The target is tRNA (adenine-N(6)-)-methyltransferase from Vibrio.

Target sequence: MQHQALIERIPQLLEPDGVASFILPKAEGEDFIVLAKQAGLFVGRYCQVQPTTEKPVHRLLFELHLSPCLPVETRLVIREQQGYSEAFCQLTRDFYLKMS

Starting antibody Fv, its heavy (HC) and light (LC) chains each numbered sequentially: VH: QVQLTESGPGLVAPSQSLSITCTVSGFSLTNYAVHWVRQPPGKGLEWLVVIYINGNTDYNSALKSRLSISKDNSKSQVFLKMNSLQTDDTAMYYCARFPSFEYWGQGTTLTVSS VL: DIELTQSPATLSVTPGDSVSLSCRASQSVRSFLHWYQQKSHESPRLLIKYASQSASGIPSRFSGSGSGTDFTLSINSVETEDFGMYFCQQAYYYPWTFGGGTKLEIK

A model of the two together, with the target as the first chain:
């Protein structure tokens, strides 16, 4: 599993104020966070991602820090009954070109 | 080359205190957590404590009142202290590097005896 | 604390035999389970990390499987240097805990 090797490298690759960002499947992300905490890293922003309001969380987006920080938990729904959620649309609004 | 080496007093009387040093080379204590594990003669392994890269710690709760851990990053040393020693603290004491203890020291024996 | 129960306690085999060692956790440790070999008067040697990943330099005859609560270390065609003690260790909940061990000995 490459995740353990990556976590081992994070302290070596980050500046003291640096932040590492990750997107992982939910279960894999939960395990990654356990490993990161055991390495002494801190979780900053932490977002649970649902495809729709009716479907369970399937992805985690999160930040890891070398220094203590207050975690900020959020939830993002990608699609609602009528299309993309307002939060997802706002996140993507400034994209230059959308590919299909 | 990654190495960890434990050094300690060897023989200590009951009720006294222990100080053991783990000296590391081939890596920085600012990049890897270090753990202490002990093994009584002829018995299994018992996890004691970790010190993280930032100096935070977690202790085995059964021993927390008697243990302390610290480090000096510039000297590449981790220090384990244990108070109120009893004969059942007799064991081999190892330091090991996180993650998944691929690297262990050779251990140092502590005997607690009158 | 998570209890790890290893079975059998002793396994007597002839070189060339294939064997399986069991480790059962009292509650799920997901894949955070490691296997070690320890010979007399030596430090533990990591064999398998995270249930199924081979540690650096470990012969391919060693393999691990399982997740959650039930884990297996397999040794395909045991060699004379493989005799010794084998421990499992969980690294999901503090305190990290070790199994009581399986002794692999020559028949």
């Amino acid at each position: 599993m490459q995740h353990q090797a990556l976590i081992e490298r994070i302290p070596q690759l980050l500046e003291p104020d640096g932040v590492a960002s990750f997107i992982l499947p939910k279960a894999e992300g939960e395990d990654f966070i356990v490993l990161a905490k055991q390495a002494g890293l801190f979780v900053g922003r932490y977002c649970q991602v649902q495809p729709t309001t009716e479907k369970p969380v399937h992805r985690l987006l999160f930040e890891l820090h070398l220094s203590p920080c207050l975690p900020v938990e959020t939830r993002l729904v990608i699609r609602e009954q009528q299309g993309y959620s307002e939060a997802f649309c706002q996140l993507t609004r400034d994209f230059y070109l959308k590919m299909s | 080359q990654v190495q960890l080496t434990e050094s300690g007093p060897g023989l200590v009387a009951p009720s006294q205190s222990l100080s053991i040093t783990c000296t590391v080379s081939g890596f920085s204590l600012t990049n890897y957590a270090v753990h202490w594990v002990r093994q009584p003669p002829g018995k299994g392994l018992e996890w004691l404590v970790v010190i993280y890269i930032n100096g935070n710690t977690d202790y085995n709760s059964a021993l927390k009142s008697r243990l302390s851990i610290s480090k000096d990053n510039s000297k590449s040393q981790v220090f384990l202290k244990m108070n109120s020693l009893q004969t059942d603290d007799t064991a081999m004491y190892y330091c090991a590097r996180f993650p998944s203890f691929e690297y262990w020291g050779q251990g140092t024996t502590l005997t607690v005896s009158s | 604390d998570i209890e790890l129960t290893q079975s059998p306690a002793t396994l007597s085999v002839t070189p060339g035999d294939s064997v399986s060692l069991s480790c059962r956790a009292s509650q799920s440790v997901r894949s955070f389970l490691h296997w070690y070999q320890q010979k007399s008067h030596e430090s533990p040697r990591l064999l398998i990390k995270y249930a199924s990943q081979s540690a650096s330099g470990i012969p391919s005859r060693f393999s691990g499987s399982g997740s959650g609560t039930d884990f297996t270390l397999s040794i395909n065609s045991v060699e004379t240097e493989d005799f010794g003690m084998y421990f499992c260790q969980q690294a999901y909940y503090y305190p990290w805990t070790f199994g009581g061990g399986t002794k692999l000995e020559i028949k």

All structures and outcomes here are computed predictions, untested by experiment.

The first round makes two swaps, HC N31V + LC A91V. HC N31 rests against target Q12, and the backbone of LC A91 hydrogen-bonds to target Q38. Predicted affinity falls, and the starting design remains the incumbent. The variant cannot be placed reliably on the target. Branched valine may fit poorly at either site, but the two effects cannot be separated.

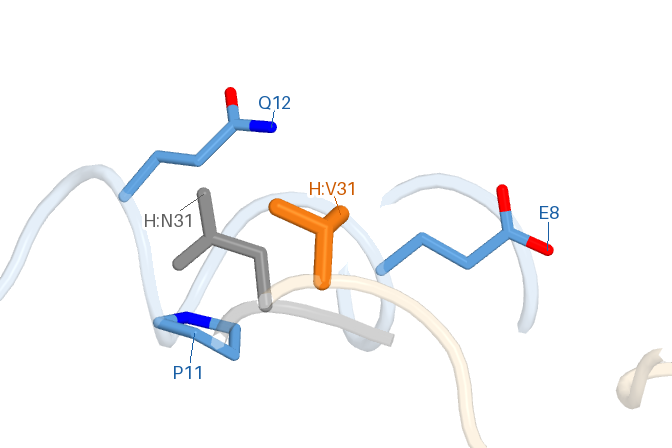
HC N31V beside target E8, P11 and Q12, with the old side chain gray, the new one orange and target residues blue. In every panel, a dashed line is a polar contact in that particular model; the text counts only contacts that most of the models share.

Round two tries HC N31H + Y52K, replacing the asparagine at target Q12 and a tyrosine lying against target Q38 and G40. The predicted effect is positive, and both swaps enter the incumbent. HC H31 touches target P11 as well as Q12, while HC K52 spans target Q38, A39 and G40. Nearby, HC I53 gains a backbone-to-backbone hydrogen bond with target A39 and contact with L41, and HC N54 bonds to the target G40 backbone. Flexible lysine may let this loop settle closer, though neither swap is tested alone.

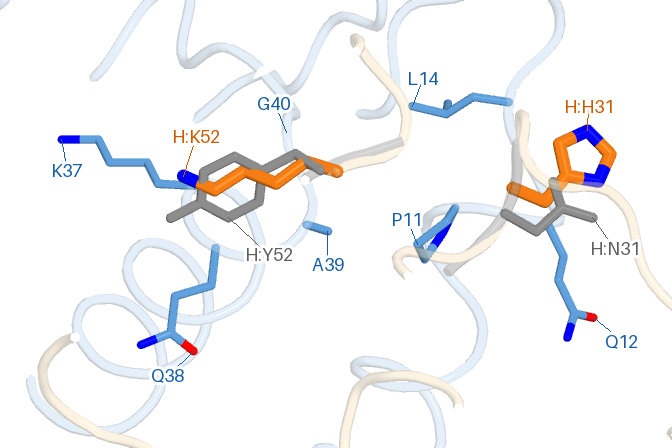
HC N31H + Y52K with target P11, Q12, L14 and K37 through G40.

Next, HC A33Y replaces an alanine that only grazes target A39. Predicted affinity is far lower, and no dependable binding geometry emerges. There is probably too little room here for an aromatic ring.

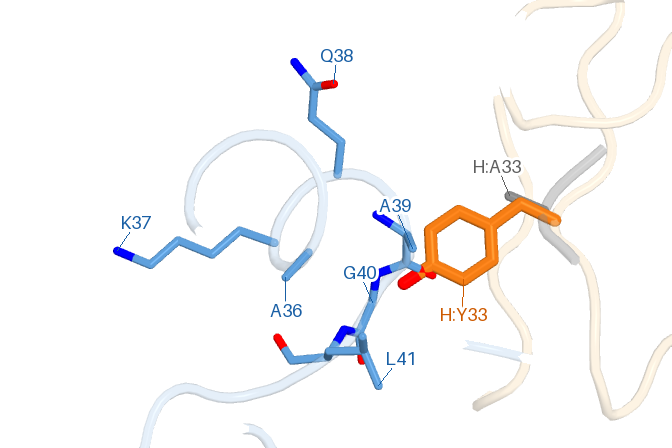
HC A33Y overlaid on the incumbent's pose, with target A36 through L41.

In round four the swaps are HC I53T + N54M. The isoleucine contacts target A39, G40 and L41, the asparagine contacts G40 and F42, and each hydrogen-bonds to the target backbone. Predicted affinity is essentially unchanged, so the incumbent stays. HC T53 merely brushes target A39 and G40, HC M54 keeps the F42 contact, and some contacts with target L35 and Q38 disappear elsewhere. A new hydrogen bond from HC K52 to the target K37 backbone may offset the losses.

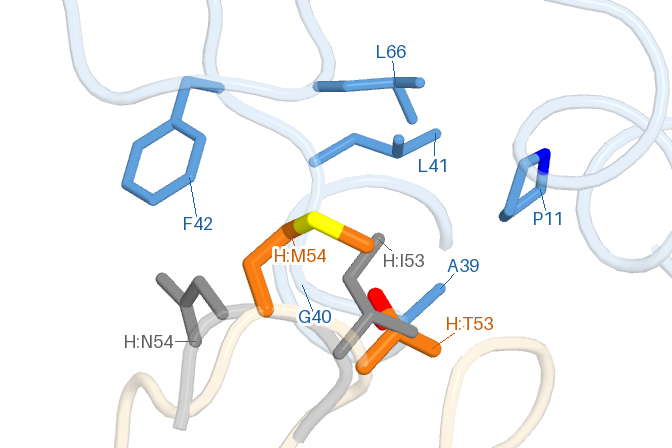
HC I53T + N54M with target P11, A39 through F42, and L66.

LC R30N replaces an arginine that forms salt bridges with target E30 and D31 and hydrogen-bonds to the backbone of A27. The swap is expected to hurt badly. The variant has no trustworthy pose, plausibly because short, neutral asparagine offers neither the reach nor the charge to engage this acidic patch.

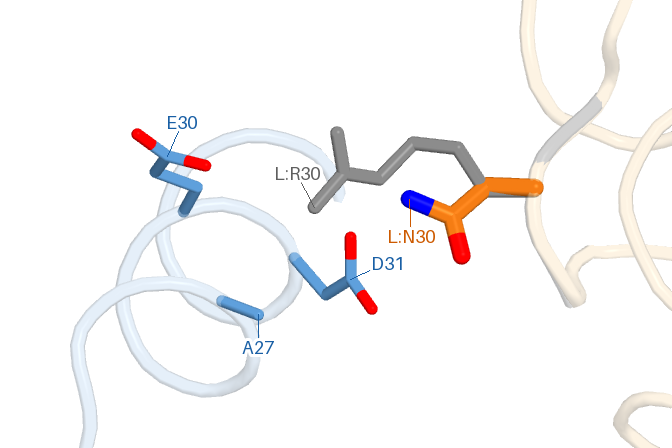
LC R30N overlaid on the incumbent's pose, with target A27, E30 and D31.

Round six, HC I53S + N54I, revisits the pair that lies along target A39 through F42. The predicted effect is negative. HC S53 bonds to the target A39 backbone, HC I54 touches target F42, and HC K52 again bonds to target K37. However, HC Y32 loses its hydrogen bond to target Q12, and HC K52 and F98 lose contact with target A39 and L35, respectively. Small serine may support the loop less well than isoleucine or threonine, although the swap at 54 could also be responsible.

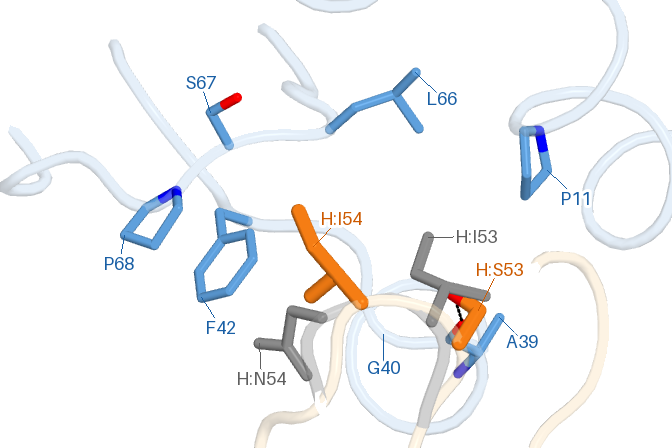
HC I53S + N54I with target P11, A39, G40, F42 and L66 through P68.

Two tyrosines change in HC Y32L + LC Y50N. The first hydrogen-bonds to target Q12, and the second leans on target Q4. Predicted affinity rises, making this variant the incumbent. HC L32 now sits against target E8, which HC P99 ceases to touch, while LC N50 scarcely reaches target Q4. Leucine may suit the aliphatic stem of the glutamate, but this round alone cannot assign credit.

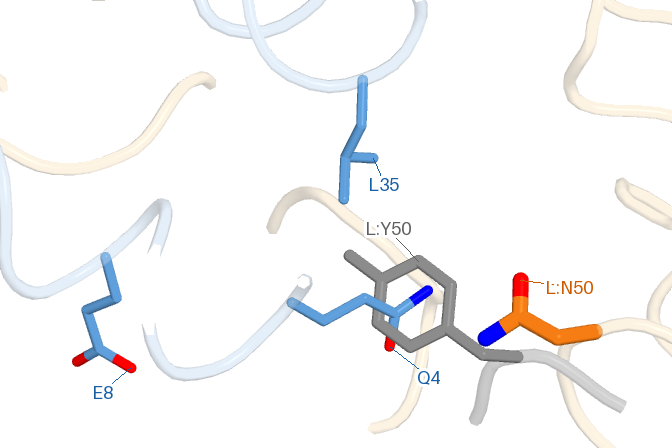
LC Y50N with target Q4, E8 and L35.

Round eight applies LC N50Y, returning tyrosine to where asparagine skims target Q4. The swap is expected to help and is carried forward. The ring meets target Q4 and L35, probably covering surface that asparagine cannot reach. HC F98 gains target I7 and HC P99 shifts from target Q4 to E8, though LC Y92 loses a backbone hydrogen bond to target Q38. The new incumbent differs from that of round two only by HC Y32L, which identifies the leucine as a predicted gain in its own right.

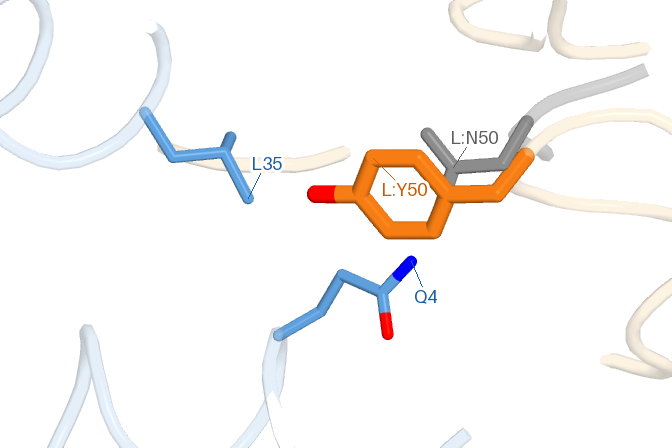
LC N50Y with target Q4 and L35.

HC T30V alters a threonine in glancing contact with target P11. The predicted effect is neutral, and the threonine is retained. Valine makes the same marginal contact, suggesting that the hydroxyl matters little at this edge of the interface.

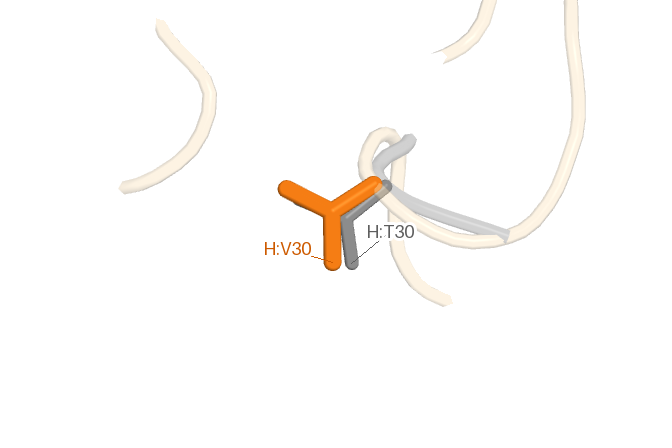
HC T30V, with no target residue near enough to be drawn.

Round ten combines HC N54R + LC F32L. The asparagine bonds to the target G40 backbone and touches F42, while the phenylalanine covers target D31, V34 and L35. Predicted affinity falls sharply. HC R54 reaches target F42 and P68 but gives up G40, and HC I53 loses target L41. LC L32 keeps the same partners, and LC Y92 and Y94 gain hydrogen bonds to target Q38. Since round four tolerates losing the G40 bond, arginine's bulk or charge, or the missing aromatic ring, seems a likelier cause.

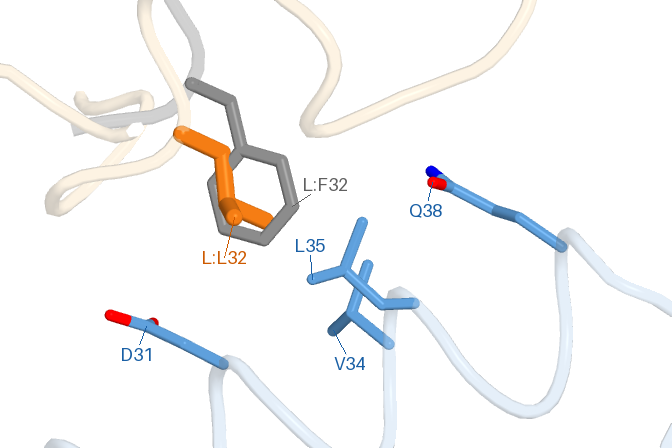
LC F32L with target D31, V34, L35 and Q38.

HC H31D + K52Y changes the histidine on target P11 and Q12 and the lysine along target Q38 through G40. The predicted effect is strongly negative. HC D31 hydrogen-bonds to target Q12 but leaves P11, HC Y52 misses target A39, and HC I53 loses its backbone bond to A39 and its contacts with G40 and L41. This largely reverses round two and supports the inference that tyrosine at 52 holds the loop away, although the aspartate may add its own cost.

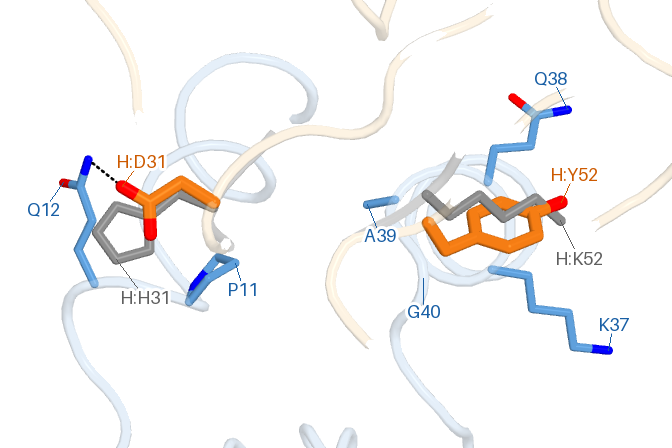
HC H31D + K52Y with target P11, Q12 and K37 through G40.

Round twelve makes LC R30N + Y92H, replacing the arginine paired with target E30 and D31 and a tyrosine resting on target V34. Predicted affinity is much lower, and the variant's placement is uncertain. Removing the arginine has a similar effect alone, so the histidine's contribution cannot be judged.

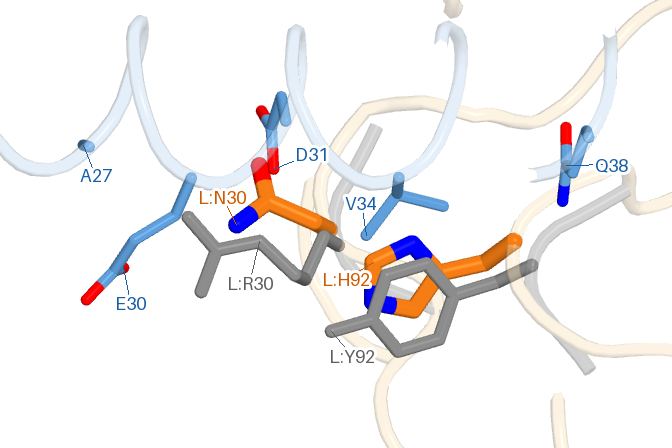
LC R30N + Y92H overlaid on the incumbent's pose, with target A27, E30, D31, V34 and Q38.

In HC N54D + F98Y, the outgoing asparagine contacts target G40 and F42, and the phenylalanine nestles among target I7, L35, Q38 and A39. The pair is expected to hurt. HC D54 keeps its neighbors but loses the hydrogen bond to target G40. HC Y98 bonds to target Q38 and the L35 backbone but no longer touches I7. The new bonds may not repay the cost of burying a hydroxyl or a charge.

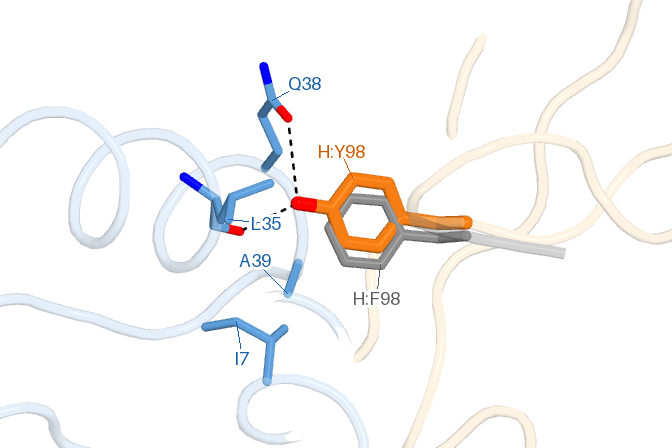
HC F98Y with target I7, L35, Q38 and A39.

Round fourteen, HC F98G + LC Y94I, replaces the same phenylalanine together with a tyrosine that flanks target Q38. Predicted affinity falls steeply. Neither new residue keeps a consistent contact with the target, and the salt bridge between HC R97 and target E8 disappears. Glycine probably leaves a hydrophobic cavity, though the LC swap may share the blame.

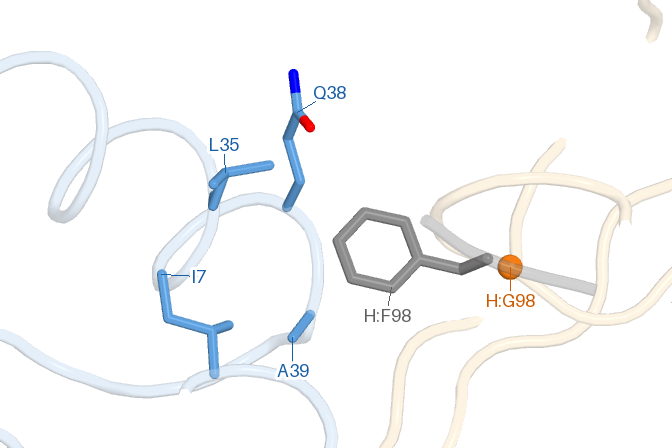
HC F98G with target I7, L35, Q38 and A39.

LC Q53Y exchanges a glutamine that lies against target M1. Predicted affinity is lower, and the incumbent stands. Tyrosine touches the same residue, so the contacts do not explain the decline.

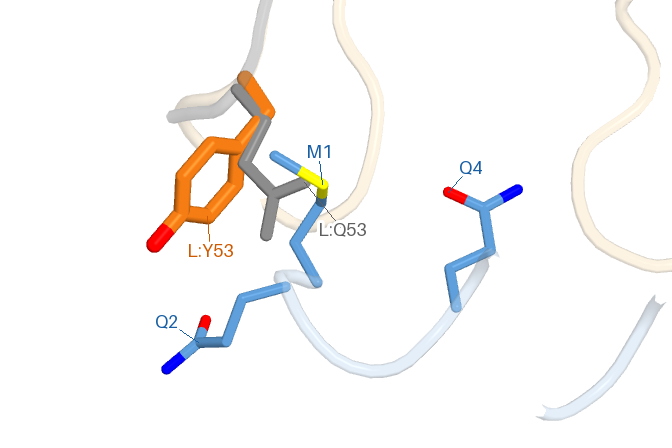
LC Q53Y with target M1, Q2 and Q4.

The best design overall is the incumbent from round eight, which carries HC N31H + Y32L + Y52K and the original LC. Its interface is modelled with confidence, and its predicted affinity is far higher than that of the starting design.

Final sequence: VH: QVQLTESGPGLVAPSQSLSITCTVSGFSLTHLAVHWVRQPPGKGLEWLVVIKINGNTDYNSALKSRLSISKDNSKSQVFLKMNSLQTDDTAMYYCARFPSFEYWGQGTTLTVSS VL: DIELTQSPATLSVTPGDSVSLSCRASQSVRSFLHWYQQKSHESPRLLIKYASQSASGIPSRFSGSGSGTDFTLSINSVETEDFGMYFCQQAYYYPWTFGGGTKLEIK

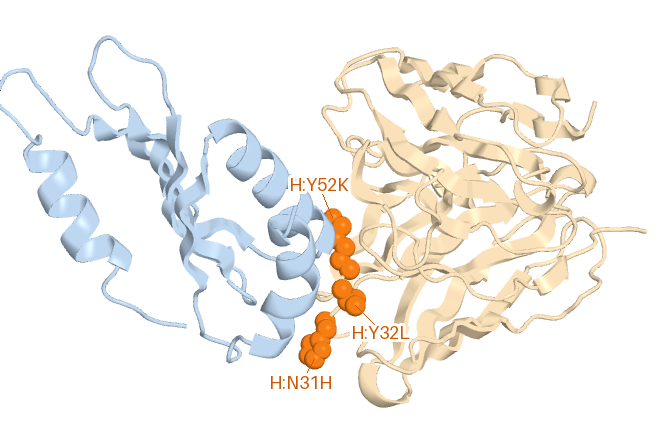
The whole final complex, with the target pale blue, the binder pale orange and the side chains that differ from the start as orange spheres.

The predictions favor a binder that meets the target helix from A27 to A39 with positive charge at one end and aromatic rings along the rest. An arginine at LC 30 pairs with target E30 and D31. LC F32, Y50 and Y92 together cover target V34 and L35, while LC Y94, LC W96 and the backbone of LC A91 surround target Q38. Phenylalanine at HC 98 links target I7 to this helix. Among these side chains, only LC R30 and Y50 are supported by single swaps.

On the target's other contacted helix, the predictions favor leucine at HC 32 against E8, which HC R97 and P99 also engage. Histidine at HC 31 and lysine at HC 52 are favored as a pair, the first on target P11 and Q12 and the second along Q38 through G40. HC I53 and N54 follow the adjoining target loop, although threonine and methionine together are predicted to serve about as well.

The changes to avoid are shortening and neutralizing LC R30, trading LC Y50 for asparagine, and placing tyrosine at HC 33 or LC 53. Paired swaps also argue, less directly, against a charge at HC 54 and against shrinking the aromatic side chains. An added hydrogen bond is no assurance of higher predicted affinity when packing is lost alongside it.